# Substitutions in an antibody Fv modelled against Clostridium ribosomal protein L13

The starting design was a 225-residue antibody Fv, modelled against a patch of helix, strand and loop on ribosomal protein L13 from Clostridium.

Target sequence: MSNDVNIILEKIKMSPKVRSGNDLIVVLSSNAVKLSTERFNEAVEYIWECKLVKILKVERRGIYIAKIYVDVTT

Starting design: VH: EVTLKESGPALVKPTQTLTLTCTFSGFSLSRIFVIVGWIRQPPGKALEWLANIWYDGNKEYNPSLKNRLTISKDTSKNQVVLTMTNMDPVDTATYYCARETVKGLDVWGQGTMVTVSS VL: DIQMTQSPSSLSASVGDRVTITCLASEDIDGGLAWYQQKPGKAPKLLIYAADTLQSGVPSRFSGSGSGTDYTLTISSLQPEDFATYYCQQLINYPLTFGGGTKVEIK

Predicted structure:
């Protein structure tokens, strides 16, 4: 779990940032990391529960999270 | 301990609207991966997924029943409500609510039997 | 909609037998599949998620396998408490469809 979480956090840091008004946003697809769908979703749940980043919204495929929209402002 | 419990009428007349309430404890719909869904099972038949609702109010419906179903939530009361219009005897079934997670439907209510009959 | 074709629809087996139940998806579901056990008069119980991972508290005689469209639940040595109906469900695309069920009976 902690390794999978770090993979996602590092990918967010290295990802292109998109400006939306005064906000900077990273859009991270589950396909952008080498994790299974289950491992990606478990790690994103941990990130959200522990508030490691601010997740604005998600896109889903079935019950699975396929993308996260992360606020990286400030 | 996580629990869910369905409540509603046991008997409904044809054409009436069914309203079912799922009351749950031990978890909150404010969690990003926690979803409450509804499933039904006619006597002796297979399970049929009906609808779910996410923490952010996003909803999904079985398209075969979409015009008849409405799902809503009250997060402060730990309740999810399903409304099904124009009931017919073929809708006679046990109705379950369940917690949906990335692991699937990991906790189910005991179910409530709804009979649609004149 | 993704159809889930479960086979057999029923089977009879003795305690100690190896039982195999199959679930065929009409399109690739990428391991997004769960297995449930349902005893008469009870709600279903999650056994296996992500096609091959045992839910906590599920005996190790249960196992899941498969990929793509073809999935299998195996009970390595059937016990008296395993006589039940088993369902698969795909979780990758709405509506979250179930298979038709497999009733496992004694004898």
């Amino acid at each position: 779990m902690s390794n999978d979480v770090n993979i996602i956090l590092e990918k967010i840091k290295m990802s292109p940032k998109v400006r939306s008004g005064n906000d900077l946003i990273v859009v991270l697809s589950s396909n952008a990391v080498k994790l299974s769908t289950e491992r990606f979703n478990e790690a994103v749940e941990y990130i959200w529960e522990c508030k490691l980043v601010k997740i604005l919204k998600v896109e889903r495929r079935g019950i699975y999270i396929a993308k996260i929209y992360v606020d990286v402002t400030t | 301990e996580v629990t869910l419990k369905e409540s509603g009428p046991a008997l409904v007349k044809p054409t009436q609207t069914l309203t079912l309430t799922c009351t749950f404890s031990g978890f909150s719909l404010s969690r990003i991966f926690v979803i409450v869904g509804w499933i039904r099972q006619p006597p002796g038949k297979a399970l049929e997924w009906l609808a779910n609702i996410w923490y952010d109010g996003n909803k999904e419906y079985n398209p075969s029943l979409k015009n008849r179903l409405t799902i809503s939530k009250d997060t402060s009361k730990n309740q999810v409500v399903l409304t099904m219009t124009n009931m017919d005897p073929v809708d006679t079934a046990t109705y379950y609510c369940a917690r949906e997670t990335v692991k699937g439907l990991d906790v189910w209510g005991q179910g409530t039997m709804v009979t649609v009959s004149s | 909609d993704i159809q889930m074709t479960q086979s057999p629809s029923s089977l009879s087996a003795s305690v100690g037998d190896r039982v195999t139940i199959t679930c065929l998806a009409s399109e690739d579901i990428d391991g997004g599949l769960a297995w449930y056990q349902q005893k008469p008069g009870k709600a279903p119980k999650l056994l296996i998620y992500a096609a091959d991972t045992l839910q906590s508290g599920v005996p190790s005689r249960f196992s899941g396998s498969g990929s793509g469209t073809d999935y299998t639940l195996t009970i390595s040595s059937l016990q008296p408490e395993d006589f039940a109906t088993y369902y698969c469900q795909q979780l990758i695309n709405y509506p979250l469809t179930f298979g038709g069920g497999t009733k496992v009976e004694i004898k």

All structures and binding outcomes here were computed, not measured. Binder residues carry H: or L: for the heavy or light chain, and target residues have no prefix. Numbering is sequential along each chain rather than by an antibody scheme.

CDR-H1 lay along the target helix, where H:R31 formed salt bridges with E45 and E49, while H:W54 rested on R60, I63 and I65. In CDR-L3, L:L91 and L:I92 made backbone hydrogen bonds to the loop residues I63 and G62. Each variant was built on the best design so far, called the working design.

## L:G32K

L:G32, in CDR-L1, only grazed Y64. The binder bearing L:G32K was predicted to stick to the target better than the starting design, and the substitution was carried forward. The lysine hydrogen-bonded to T37 and lay against T37, E38 and Y64, probably spanning a gap that glycine had left open.

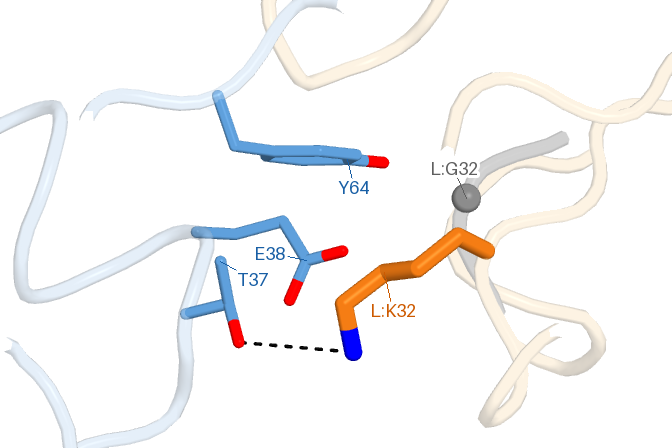
L:G32K with T37, E38 and Y64, showing the old side chain in gray, the new one in orange and target residues in blue. Here and below, any dashes link polar atoms that lie close in one sampled model; some don't hold up in repeat predictions, and the text doesn't count them.

## L:I92L

L:I92 touched R61 and Y64 alongside its backbone bond to G62. Carrying L:I92L, the binder underperformed the working design in predicted binding, so isoleucine stayed. Leucine kept R61 and the backbone bond but lost Y64, suggesting that branching near the backbone suited this spot.

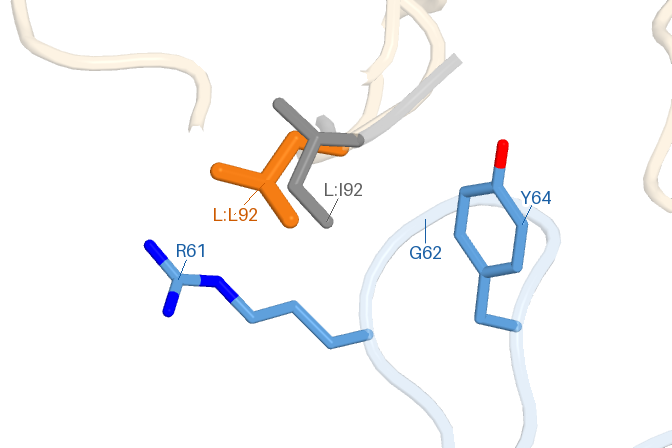
L:I92L with R61, G62 and Y64.

## L:L91Y

L:L91 leaned on Y64 and bonded to the backbone of I63. The model suggested that L:L91Y left affinity far lower than before, and it was dropped. No reliable pose emerged, so crowding by the larger ring remained a guess.

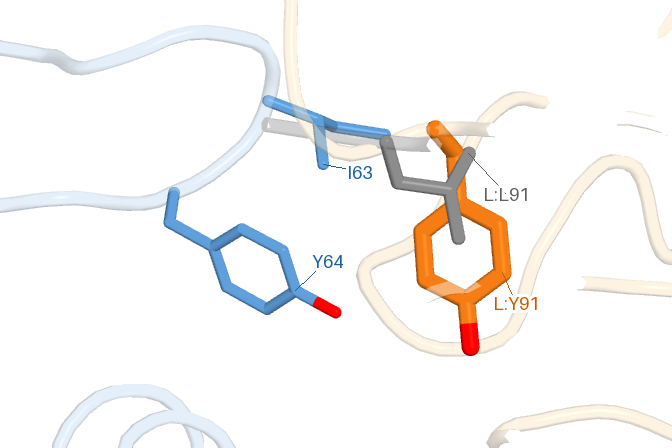
L:L91Y with I63 and Y64.

## L:K32R

L:K32 hydrogen-bonded to T37 and also touched E38 and Y64. Judged against the working design, the L:K32R variant's predicted hold was far looser, and lysine stayed. The complex could not be modelled with confidence. Since both residues are positive, charge alone seemed insufficient here.

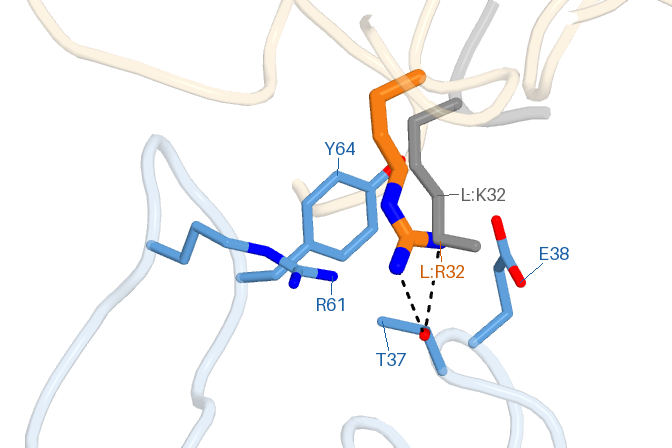
L:K32R with T37, E38, R61 and Y64.

## H:F33T

H:F33, in CDR-H1, lay against E45, W48 and I65. In the H:F33T variant, the computed bond with the target was far stronger, and this became the working design. Threonine touched N41 and hydrogen-bonded to E45 through both side chain and backbone. Nearby, H:S30 gained a backbone hydrogen bond to W48, and H:R31 a salt bridge with E45. A small polar residue probably let the loop settle against the acidic helix.

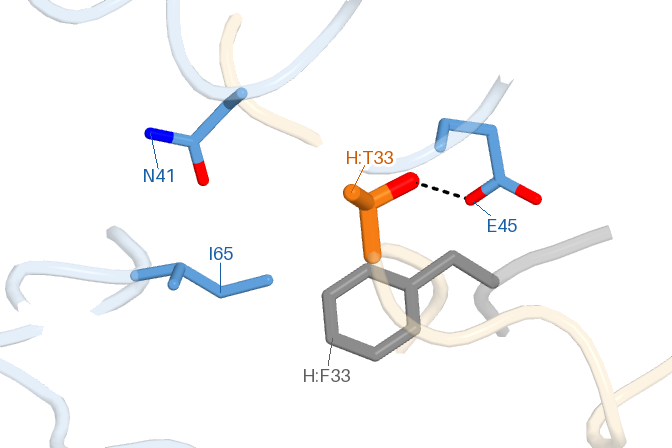
H:F33T with N41, E45 and I65, the old binder laid onto the new pose.

## L:L91Q

L:L91 now touched both I63 and Y64. The L:L91Q form was predicted to grip about as tightly as the working design and was not adopted. Glutamine lost Y64 but preserved the packing and backbone bond with I63, which may have mattered more than side-chain polarity.

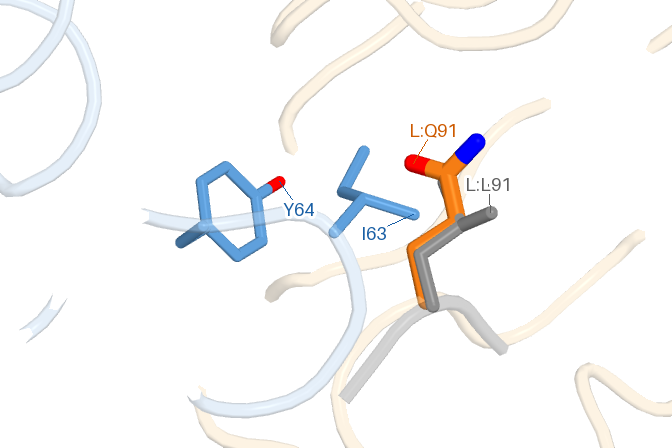
L:L91Q with I63 and Y64.

## H:R31K

H:R31 formed salt bridges with E45 and E49. The binder bearing H:R31K was predicted to stick far worse than the working design, so arginine stayed. Lysine made neither bridge and only brushed W48 and E49. Keeping the charge apparently did little once direct contact with the glutamates had all but gone.

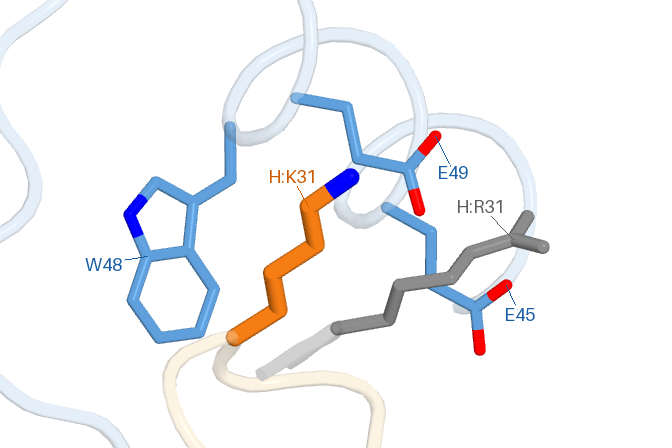
H:R31K with E45, W48 and E49.

## L:L91Y on the H:F33T background

L:L91, touching I63 and Y64, was again replaced by tyrosine. This variant fell far short of the working design in modelled binding and was set aside. Tyrosine touched both residues, but the backbone bond to I63 disappeared, as did that from H:T33 to E45. The ring probably displaced a backbone that leucine and glutamine both left in place.

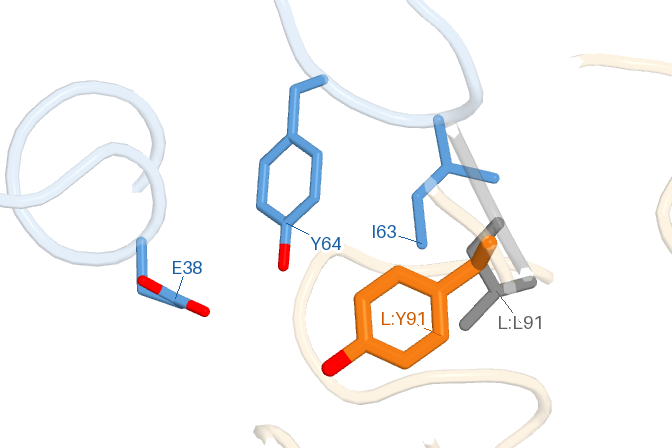
L:L91Y with E38, I63 and Y64.

## H:I35E

H:I35, in CDR-H1, rested on I63. The model suggested that H:I35E left affinity about where it was, and isoleucine was retained. Glutamate exchanged the I63 contact for a salt bridge with R60, and the gain and loss may have cancelled.

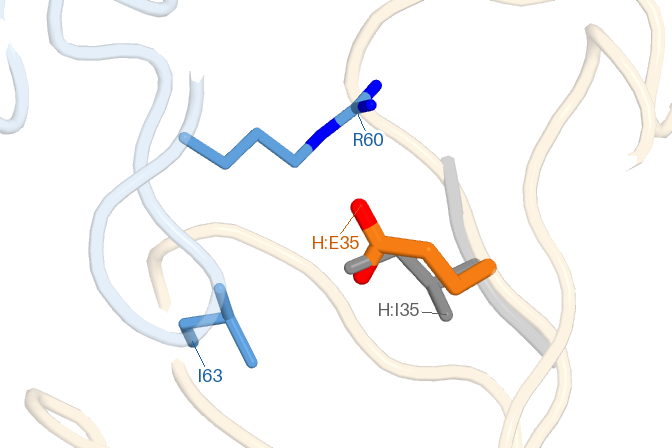
H:I35E with R60 and I63.

## H:I32D

H:I32 sat among E45, W48, I55, V58 and I65. Against the working design, the H:I32D variant's predicted hold was far looser, and it was discarded. Aspartate merely grazed E49, while H:S30 lost its bond to W48 and H:R31 its bridge to E45. A short acid likely suited neither the hydrophobic patch nor the neighbouring glutamates.

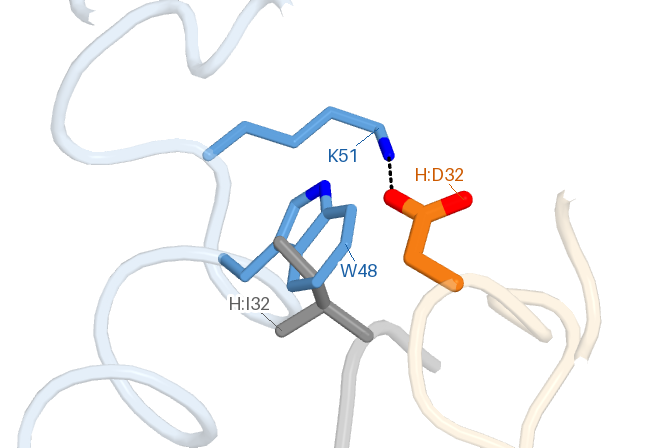
H:I32D with W48 and K51, the old binder laid onto the new pose.

## L:N93L

L:N93, in CDR-L3, had only glancing contact with G62. In the L:N93L variant, the computed bond with the target was far weaker, so asparagine stayed. Leucine had equally little contact, which did not explain the result. Losses elsewhere, including L:I92 against Y64 and H:I32 against I55, hinted at an indirect effect.

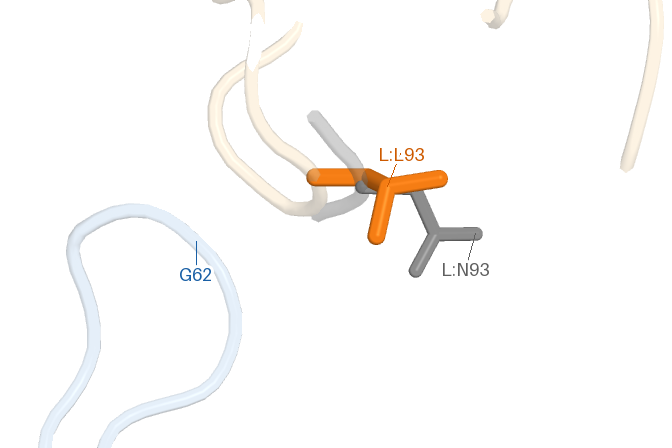
L:N93L with G62.

## H:E100I

H:E100, in CDR-H3, scarcely reached I63. The H:E100I form was predicted to grip more tightly and became the working design. Isoleucine nestled against I63, although L:Y94 lost its hydrogen bond to G62. A hydrocarbon side chain was probably a better neighbour for I63 than a carboxylate, which is costly to shield from water.

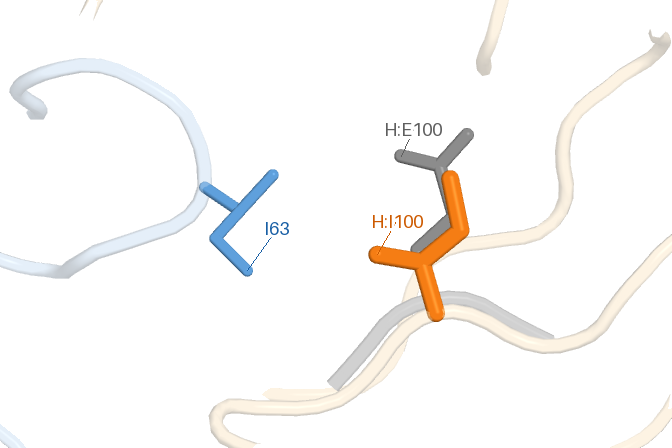
H:E100I with I63.

## L:Y94N

L:Y94, in CDR-L3, lay over G62. The binder bearing L:Y94N was expected to stick about as well as the working design and was not carried forward. Asparagine hardly met G62, but L:L96 gained contact there and H:W54 reached Y64, perhaps compensating.

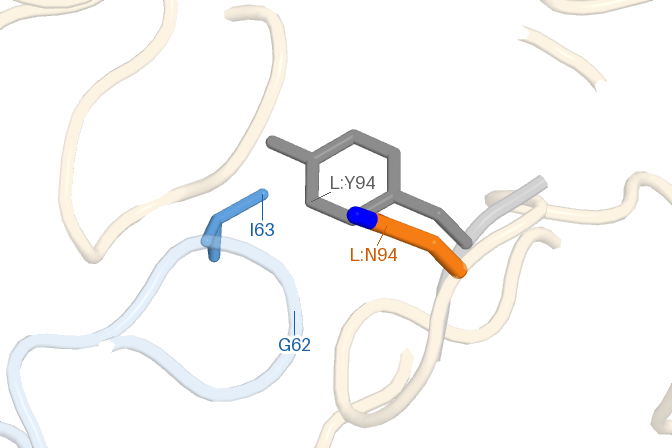
L:Y94N with G62 and I63.

## L:A50L

L:A50, in CDR-L2, just brushed E38. Carrying L:A50L, the binder roughly matched the working design in predicted binding, and alanine stayed. Leucine reached E38 and Y64, and L:Y49 hydrogen-bonded to E38. However, L:I92 lost Y64 and H:N58 lost R60, possibly offsetting those gains.

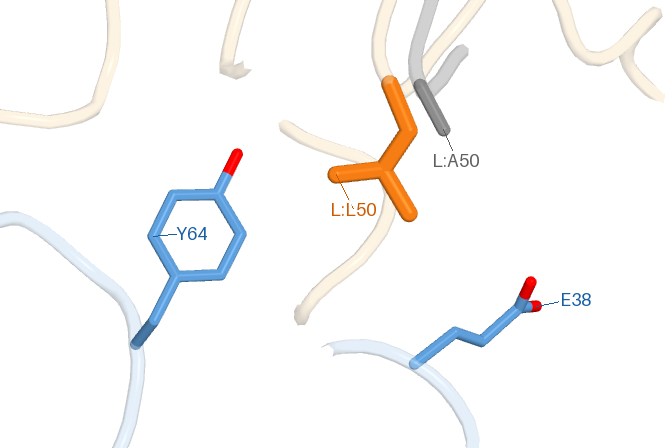
L:A50L with E38 and Y64.

## H:R31S

H:R31 now lay against E45 and formed a salt bridge with it. The model suggested that H:R31S left affinity essentially unchanged, and arginine was kept. Serine hydrogen-bonded to E45, which lysine had failed to do. A direct polar bond to E45 therefore seemed more important than charge, although the two variants had different backgrounds.

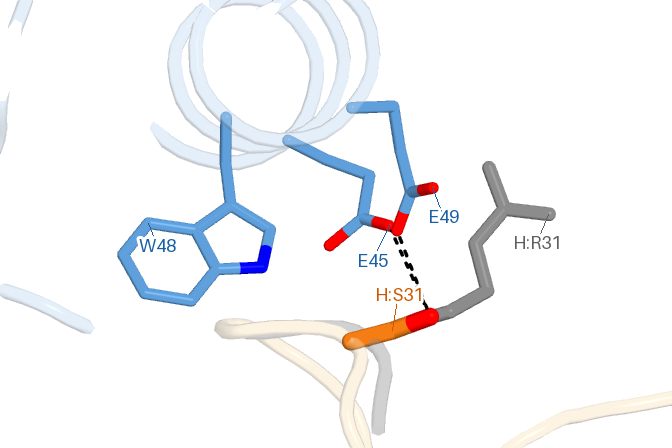
H:R31S with E45, W48 and E49.

## The final design

The best design overall was L:G32K/H:F33T/H:E100I. It was predicted to bind far better than the start, with a confidently modelled interface.

Final design: VH: EVTLKESGPALVKPTQTLTLTCTFSGFSLSRITVIVGWIRQPPGKALEWLANIWYDGNKEYNPSLKNRLTISKDTSKNQVVLTMTNMDPVDTATYYCARITVKGLDVWGQGTMVTVSS VL: DIQMTQSPSSLSASVGDRVTITCLASEDIDGKLAWYQQKPGKAPKLLIYAADTLQSGVPSRFSGSGSGTDYTLTISSLQPEDFATYYCQQLINYPLTFGGGTKVEIK

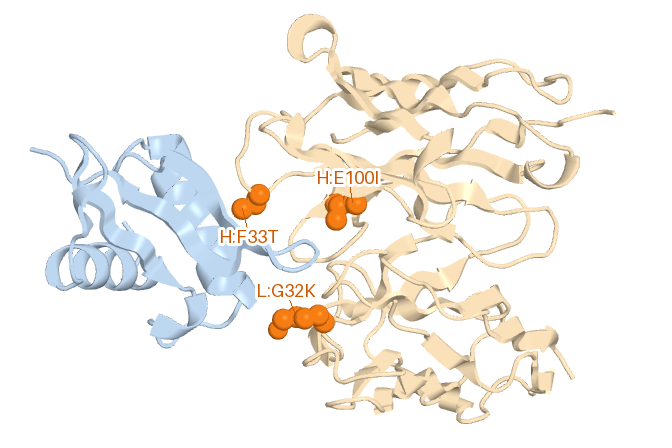
The whole final complex, with the target in pale blue, the binder in pale orange and the side chains of L:G32K/H:F33T/H:E100I as orange spheres.

## What the predictions favored

Along the helix, the predictions favored polar partners for E45: threonine at H:33, and arginine or serine at H:31. Between them, hydrophobic isoleucine at H:32 covered the patch around W48, I55, V58 and I65. Lysine was preferred at L:32, where it reached T37 and Y64.

At the target loop, they favored backbone hydrogen bonds from L:91 and L:92 to I63 and G62, with leucine or glutamine at L:91 and isoleucine at L:92. Isoleucine at H:100 added nonpolar packing against I63. H:35, L:50 and L:94 each tolerated the one alternative tried.

The predictions argued against tyrosine at L:91, aspartate at H:32 and leucine at L:93. They also disfavored the seemingly conservative L:K32R, H:R31K and L:I92L, suggesting that this surface called for particular side-chain shapes as well as suitable charge and polarity.